Side-chain swaps in a minibinder against a Frankia polyketide cyclase/dehydrase

The target is a polyketide cyclase/dehydrase from Frankia.

Target sequence: MPQVSDDLVTDRPIEAVFDFAATAGHWPRWHPAARRVEGAVDRPARLGDRILEQVTVAGVDNTVTWTIVDCERPQRLAFTTDVDAGQVRIGYALAALADGRTRFRRTVDFPDLGPAFADAMRAQSVEGLANLARLLAEGGADPAPAAAADPVG

Starting binder sequence: MPLPPPLTKEQIALILQMEGIDKSYEKLREEFEARGQDEILAYLEEQARELRAKKEERERRKREKAAAQ

A model of the two together, with the target as the first chain:
């Protein structure tokens, strides 16, 4: 069954990791396919939320709508979309490790999609988890400090 | 403005899987006929056939599940 899964381990508390990853507004900051998101994106996702995402996958632009189908904060979140060929399911699974660290696992299931999709998912997952780990290490899950001027450019 | 690069087989497969045959097949076919790319046209036809078969199987499973209620 076609599936891609990758892990990261971080010093950040499990609730902070969950809330950061589950807030779709942050996806473009770490996931390489995510360009823009709309909907329930300014807070951690909840069961039944719908999120519109503009994606670029291996150079191909598309728009997908995610529905949150499972949520148990801070341990897990799952969401699905139906593309023409079938369902894509993404699952987050988090665990507090004995040493106080957090393991975050992201799994993509696409049983009806072919090898081109699988290759793209594999590459994106490796890069996305590396980016997420880096953001978490740099304090990305912490509240922003008092507002500083935010130069765009 | 730069011209877009030609689509690869991988990109064709992604477009068909995500957007679907009904929305994308004729546009892709016309593009590759205009470019004279017969190998890519054969690939497009093969991918479309495979995806249609998978889609029909998925719809059959849904009908069986609904009928079992």
């Amino acid at each position: 069954m076609p599936q891609v899964s990758d892990d990261l381990v971080t010093d950040r508390p499990i609730e902070a990791v969950f809330d950061f990853a589950a807030t779709a507004g942050h996806w473009p900051r770490w996931h390489p396919a995510a360009r823009r998101v709309e909907g329930a994106v300014d807070r951690p996702a909840r069961l039944g939320d719908r999120i519109l995402e503009q994606v670029t996958v291996a150079g191909v632009d598309n728009t997908v709508t995610w529905t949150i189908v499972d949520c148990e904060r801070p341990q897990r979140l799952a969401f699905t979309t139906d593309v023409d060929a079938g369902q894509v399911r993404i699952g987050y699974a988090l665990a507090a490790l004995a040493d106080g660290r957090t393991r975050f696992r992201r799994t993509v299931d696409f049983p009806d999609l072919g090898p081109a999709f699988a290759d793209a998912m594999r590459a994106q997952s490796v890069e996305g988890l590396a980016n997420l780990a880096r953001l978490l290490a740099e304090g990305g899950a912490d509240p922003a400090p008092a507002a500083a001027a935010d130069p765009v450019g | 403005m730069p011209l877009p690069p030609p689509l690869t087989k991988e990109q064709i497969a992604l477009i068909l899987q995500m957007e679907g045959i009904d929305k994308s097949y004729e546009k892709l076919r016309e593009e590759f006929e205009a470019r004279g790319q017969d190998e890519i046209l054969a690939y497009l036809e093969e991918q479309a056939r495979e995806l249609r078969a998978k889609k029909e199987e998925r719809e059959r499973r849904k009908r069986e599940k609904a009928a079992a209620q």

All structures and binding outcomes here are computational predictions, and none has been measured.

The first variant carries P2K, replacing a binder loop proline that has no stable contact with the target. The swap is predicted to diminish binding, so the starting design remains the current lead. The variant cannot be placed reliably on the target, and contacts offer no explanation.

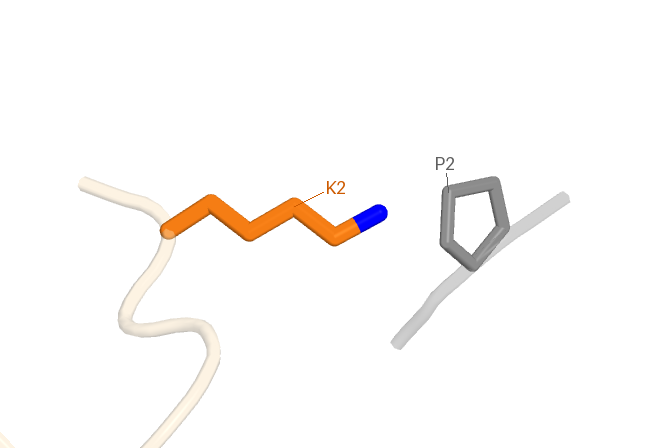
P2K is overlaid on the earlier pose, with the old side chain gray and the new one orange; target residues, blue in close-ups, are too distant to appear. Each close-up shows one of several predicted models, with close polar atoms joined by dashes; a bond that most other predictions lack is treated as absent in the text.

The next variant combines A13L, L14K and L51F. Binder Leu14 rests against target Val57, Val60, Ala116 and Phe117, while binder Ala13 and Leu51 graze target Ala116 and Ala85, respectively. The result is a poorer predicted binder and is dropped. No reliable pose emerges. A charged lysine in a hydrophobic patch is a plausible cause, though the swaps are not separated.

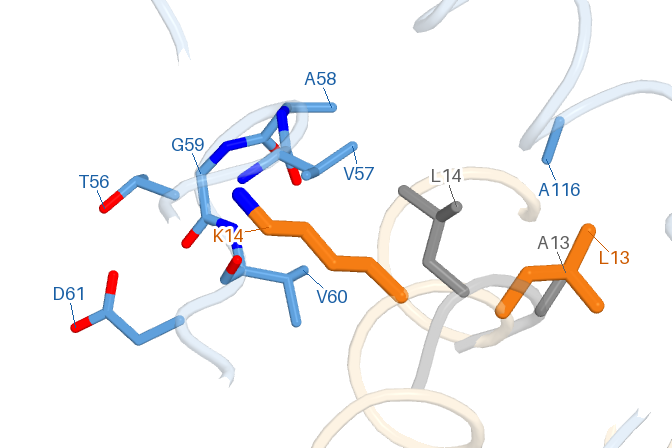
L14K and A13L are overlaid on the earlier pose near target Val57, Val60 and Ala116.

P2K returns alongside A13R and Q17G. Binder Ala13 only brushes target Ala116, whereas binder Gln17 makes backbone hydrogen bonds with target Asp84 and Ala85, lies against Ala85 and bonds to the Gly114 backbone. This combination is predicted to boost binding and becomes the current lead. Binder Arg13 now packs against target Leu113, and Gly17 keeps the backbone pairing. Binder Met18 trades its contacts with target Asn62 and Asp84 for Leu113, while binder Ile21 gains packing and a backbone hydrogen bond with target Asp84. Removing the glutamine side chain may make room around target Leu113.

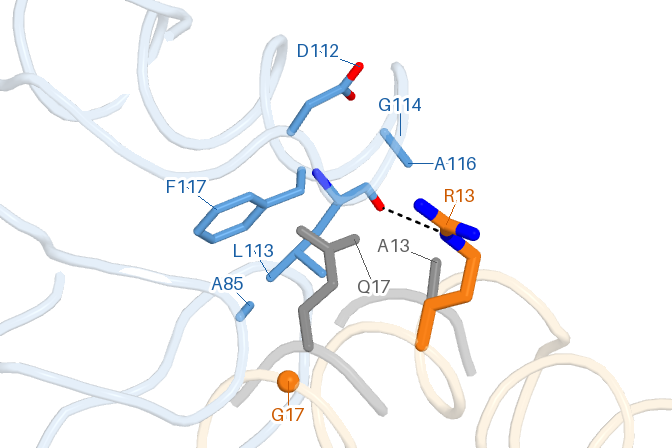
Q17G and A13R are shown with target Ala85, Asp112, Leu113 and Gly114.

E10R, L16M and K55Y come together. Binder Glu10 leans on target Ala116, binder Leu16 skims target Asp84, and binder Lys55 packs against that aspartate and forms a salt bridge with it. The variant is a far poorer predicted binder, with no dependable pose. Losing the salt bridge could matter, but so could either other swap.

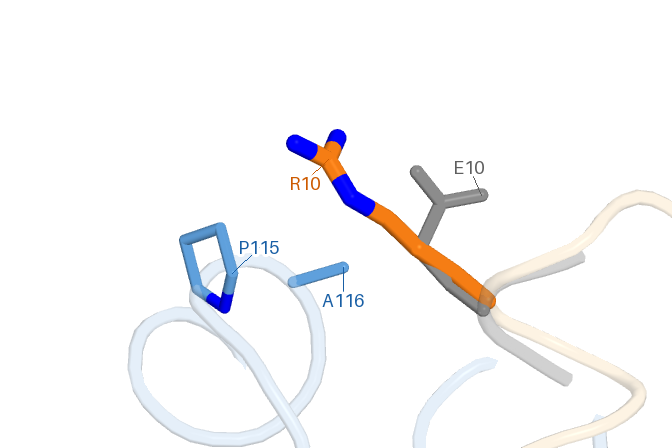
E10R is overlaid on the earlier pose beside target Pro115 and Ala116.

L14I alters a leucine in the binder's first helix that touches target Val60 and Phe117. The swap is predicted to boost binding greatly and joins the current lead. Ile14 touches the same partners, and binder Met18 regains target Asn62. Isoleucine stays hydrophobic but branches closer to the backbone, which may seat the helix better, although the contacts alone hardly explain so large a gain.

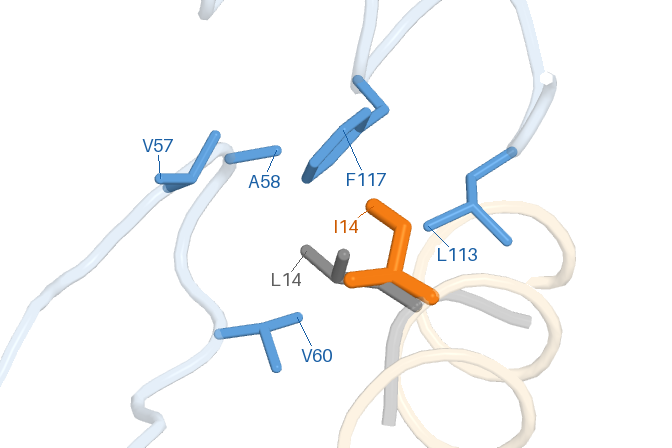
L14I is shown among target Val57, Val60, Leu113 and Phe117.

L3Y and I21P change binder Leu3, a loop residue without a lasting target contact, and Ile21, which packs and hydrogen-bonds with target Asp84. Together they are predicted to diminish binding sharply. No trustworthy pose is found. Proline is the likelier culprit, since it lacks a backbone amide hydrogen and could distort the binder's second helix.

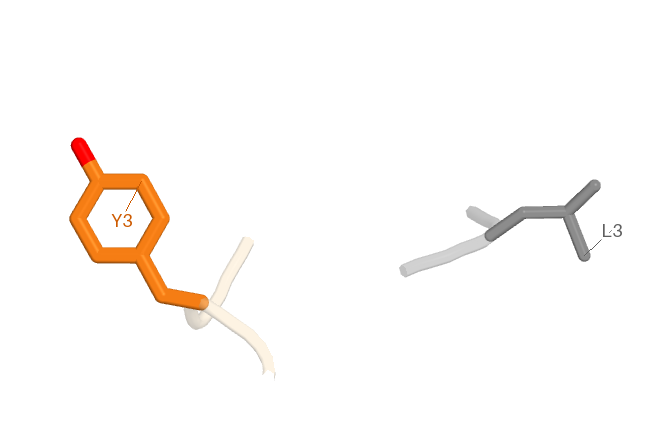
L3Y is overlaid on the earlier pose, with no target residue near enough to draw.

L3Y is next paired with S24A, in the binder's second helix. Neither original residue holds a contact with the target. Predicted binding is about the same, and the current lead stands. Binder Tyr3 just brushes target Val60 and Asp61, Ala24 remains unengaged, and binder Arg58 loses its packing against target Gly86. Both swapped positions seem peripheral.

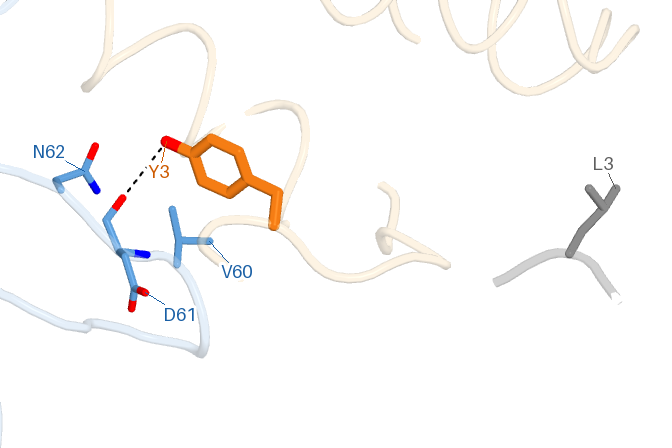
L3Y is shown near target Val60, Asp61 and Asn62, with the old binder overlaid on the new pose.

I21P alone replaces the binder isoleucine that engages target Asp84. This is a much poorer predicted binder. Pro21 scarcely reaches the aspartate, and the backbone hydrogen bond is gone. Binder Arg13 also loses a hydrogen bond that it makes to the target Asp112 backbone in the current lead, while binder Lys55 and Arg58 lose packing against target Asp84 and Gly86. Proline probably disturbs the wider interface, and it could account for the earlier result with L3Y.

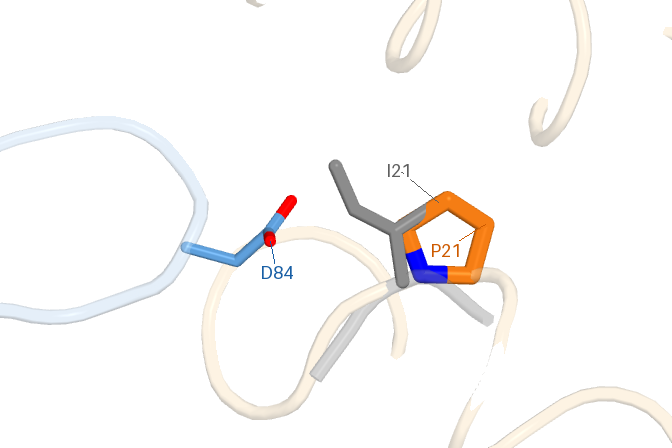
I21P is shown next to target Asp84.

Another variant brings E10I, M18Y and R58H. Binder Glu10 touches target Ala116, and binder Met18 nestles among target Asn62, Val83 and Leu113. Binder Arg58 bonds to the backbone of target Asp84 and Ala85 and lies against Ala85 and Gly86. The trio is predicted to diminish binding greatly, and its placement is uncertain. A rigid tyrosine may crowd the methionine's site, and histidine may be too short for arginine's bonds, but no swap can be singled out.

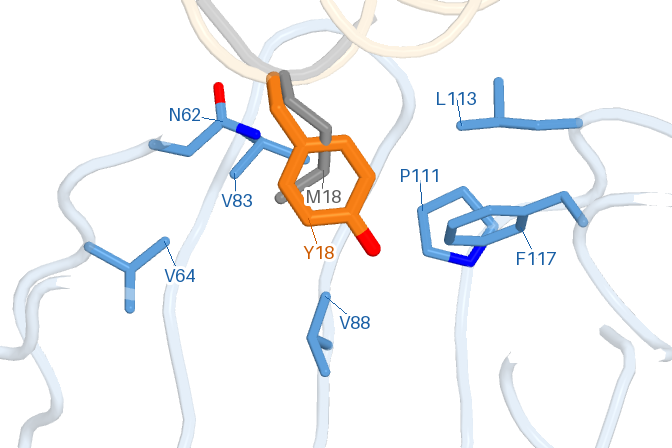
M18Y is shown with target Asn62, Val64, Val83, Leu113 and Phe117.

G17Q restores glutamine where binder Gly17 pairs with the backbone of target Asp84 and Ala85. A far poorer predicted binder results. Gln17 keeps that pairing and adds packing against target Ala85. Binder Ile14 shifts from target Phe117 to Val57, binder Met18 gains a backbone bond to target Asp84, and binder Arg13 loses target Asp112 and Leu113. This isolates the value of glycine in the current lead, probably as space for its neighbors to settle.

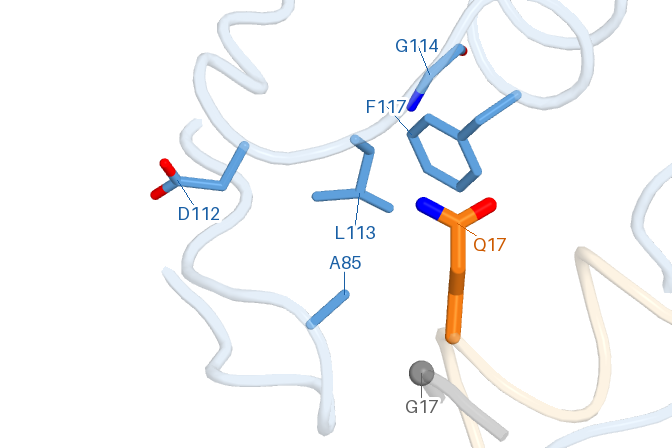
G17Q is shown with target Ala85, Asp112, Leu113 and Phe117.

L3Y by itself changes the binder loop leucine, which has no regular target partner. Predicted binding is essentially unchanged, and the swap is not kept. Tyrosine finds no steady partner either, suggesting that this position contributes little.

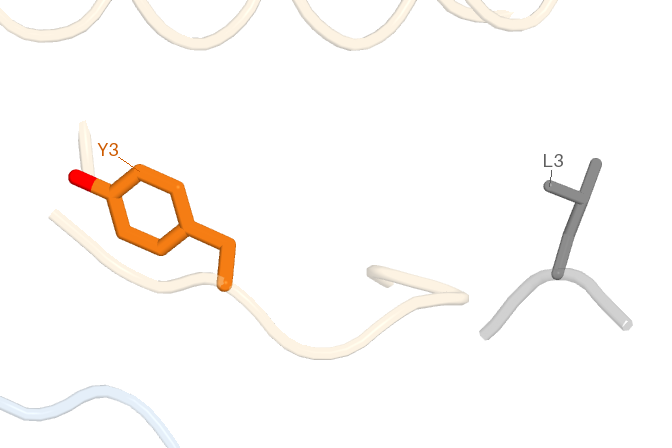
L3Y is shown with the old binder overlaid on the new pose and no target residue in range.

M18H and I21R replace the binder methionine lying against target Asn62, Val83 and Leu113 and the isoleucine beside target Asp84. The pair is predicted to diminish binding severely. The complex cannot be modelled with confidence. Polar histidine may suit the largely hydrophobic site poorly, though the arginine could also be responsible.

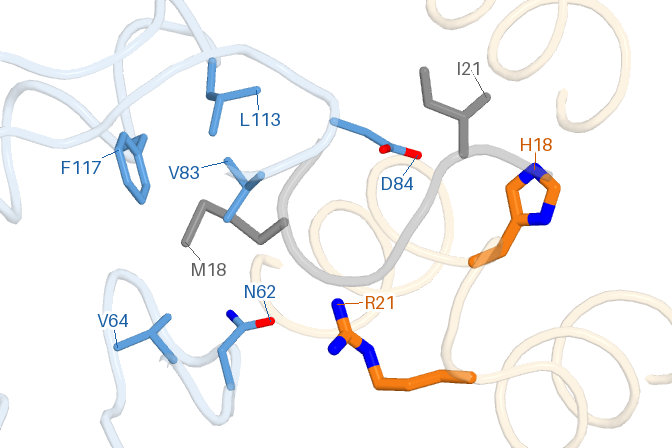
M18H and I21R are overlaid on the earlier pose near target Asn62, Val83, Asp84 and Leu113.

E19Q and E56A remove two binder charges. Glu19, in the first helix, grazes target Asp61 and Asn62, while Glu56, in the binder's third helix, has no persistent target contact. The variant is a better predicted binder and becomes the current lead. Binder Gln19 hydrogen-bonds to the target Asp61 backbone and to Asn62, whereas binder Ala56 stays unengaged. An amide can donate hydrogen bonds and avoids repelling the aspartate, so E19Q is the likelier contributor, though it is not tested alone.

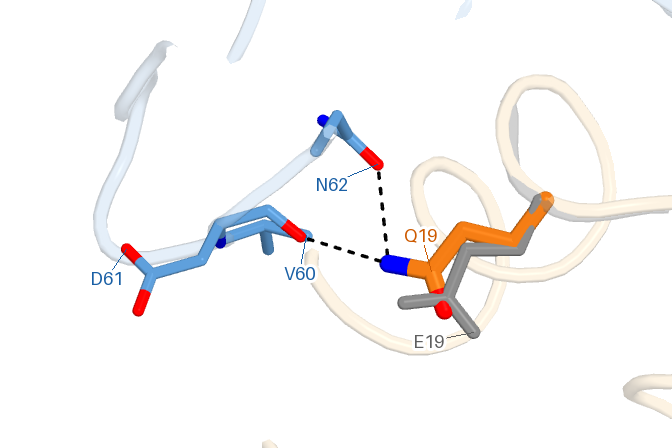
E19Q is shown with target Val60, Asp61 and Asn62.

L51A shortens a leucine in the binder's third helix that only skims target Leu113. The swap is predicted to diminish binding greatly. Ala51 has no stable target contact, and binder Ile21 loses its hold on target Asp84. Binder Arg13 exchanges its backbone bond to target Asp112 for a salt bridge and reaches Gly114. The leucine may brace the binder's helices and so position other residues at the interface.

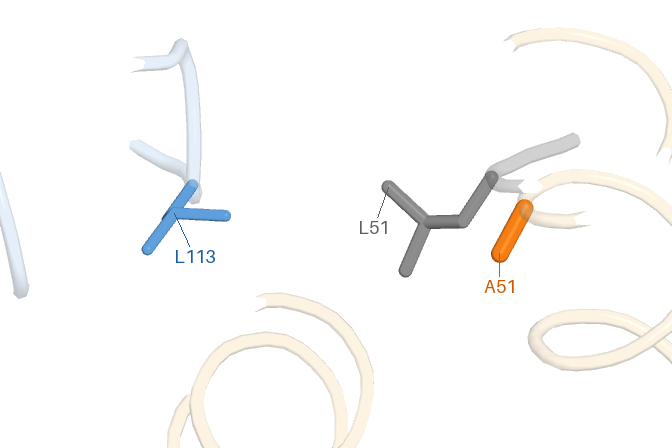
L51A is shown near target Leu113.

R58K replaces the binder arginine that bonds to the backbone of target Asp84 and Ala85 and packs against Ala85 and Gly86. The outcome is a much poorer predicted binder. Of those contacts, lysine retains only target Gly86. Because the charge is preserved, arginine's reach and multiple hydrogen-bond donors are probably what count.

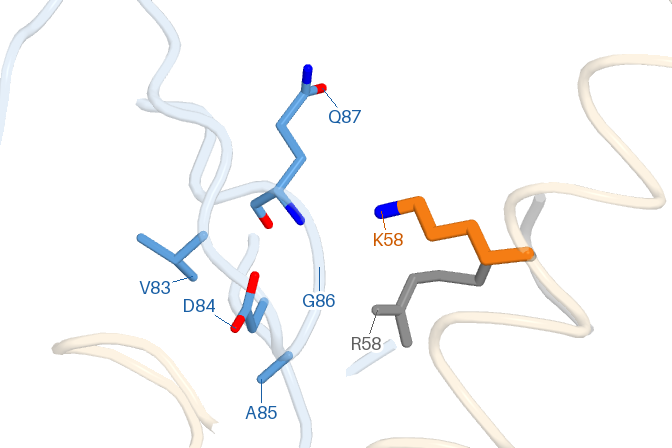
R58K is shown along target Val83, Asp84, Ala85, Gly86 and Gln87.

R13M and I15L alter binder Arg13, which engages the target Asp112 backbone and Leu113, and binder Ile15, which rests on target Val60. These swaps are predicted to diminish binding sharply. Binder Leu15 keeps the valine contact, but Met13 loses the hydrogen bond and only brushes target Leu113 and nearby residues. Binder Arg58 also stops packing against target Ala85. Removing Arg13 seems the likelier cause, although a contribution from I15L cannot be excluded.

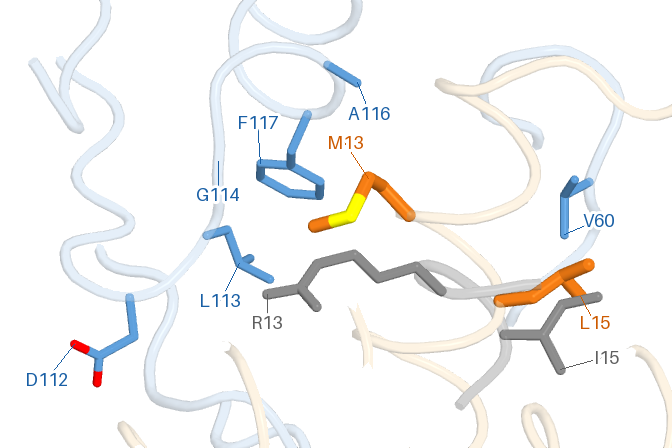
R13M and I15L are shown with target Val60, Asp112, Leu113 and Phe117.

The best design overall carries P2K, A13R, L14I, Q17G, E19Q and E56A. It is a far better predicted binder than the start, with a confidently modelled interface.

Final binder sequence: MKLPPPLTKEQIRIILGMQGIDKSYEKLREEFEARGQDEILAYLEEQARELRAKKAERERRKREKAAAQ

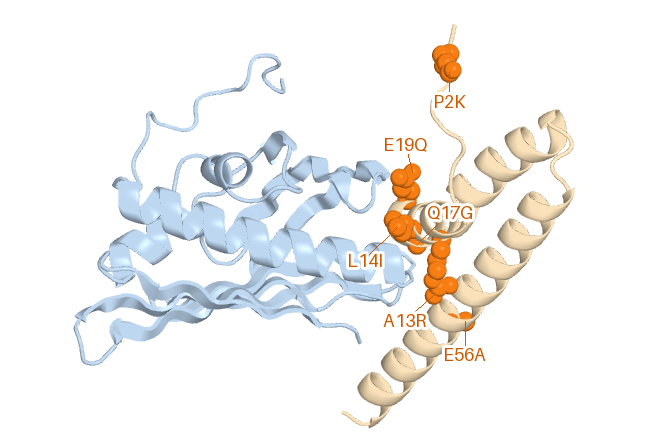
The whole final complex is shown with the target pale blue, the binder pale orange and side chains that differ from the start as orange spheres.

The predictions favor a binder whose first helix offers well-shaped hydrophobic side chains: Ile14 against target Val60 and Phe117, Ile15 against target Val60, and Met18 among target Asn62, Val83 and Leu113. Glycine is preferred to glutamine at binder position 17, where the backbone pairs with target Asp84 and Ala85. Binder Arg13, facing target Asp112 and Leu113, and neutral Gln19, facing target Asp61 and Asn62, also appear favorable, though that evidence comes from combined swaps.

Around target Asp84 to Gly86, the predictions favor the binder's Ile21 for packing and a backbone bond, Arg58 for hydrogen bonds, and probably Lys55 for a salt bridge, with Leu51 as likely support. They argue against binder Pro21, Ala51 and Lys58 and, less directly, against a charge at position 14 or a ring at position 18.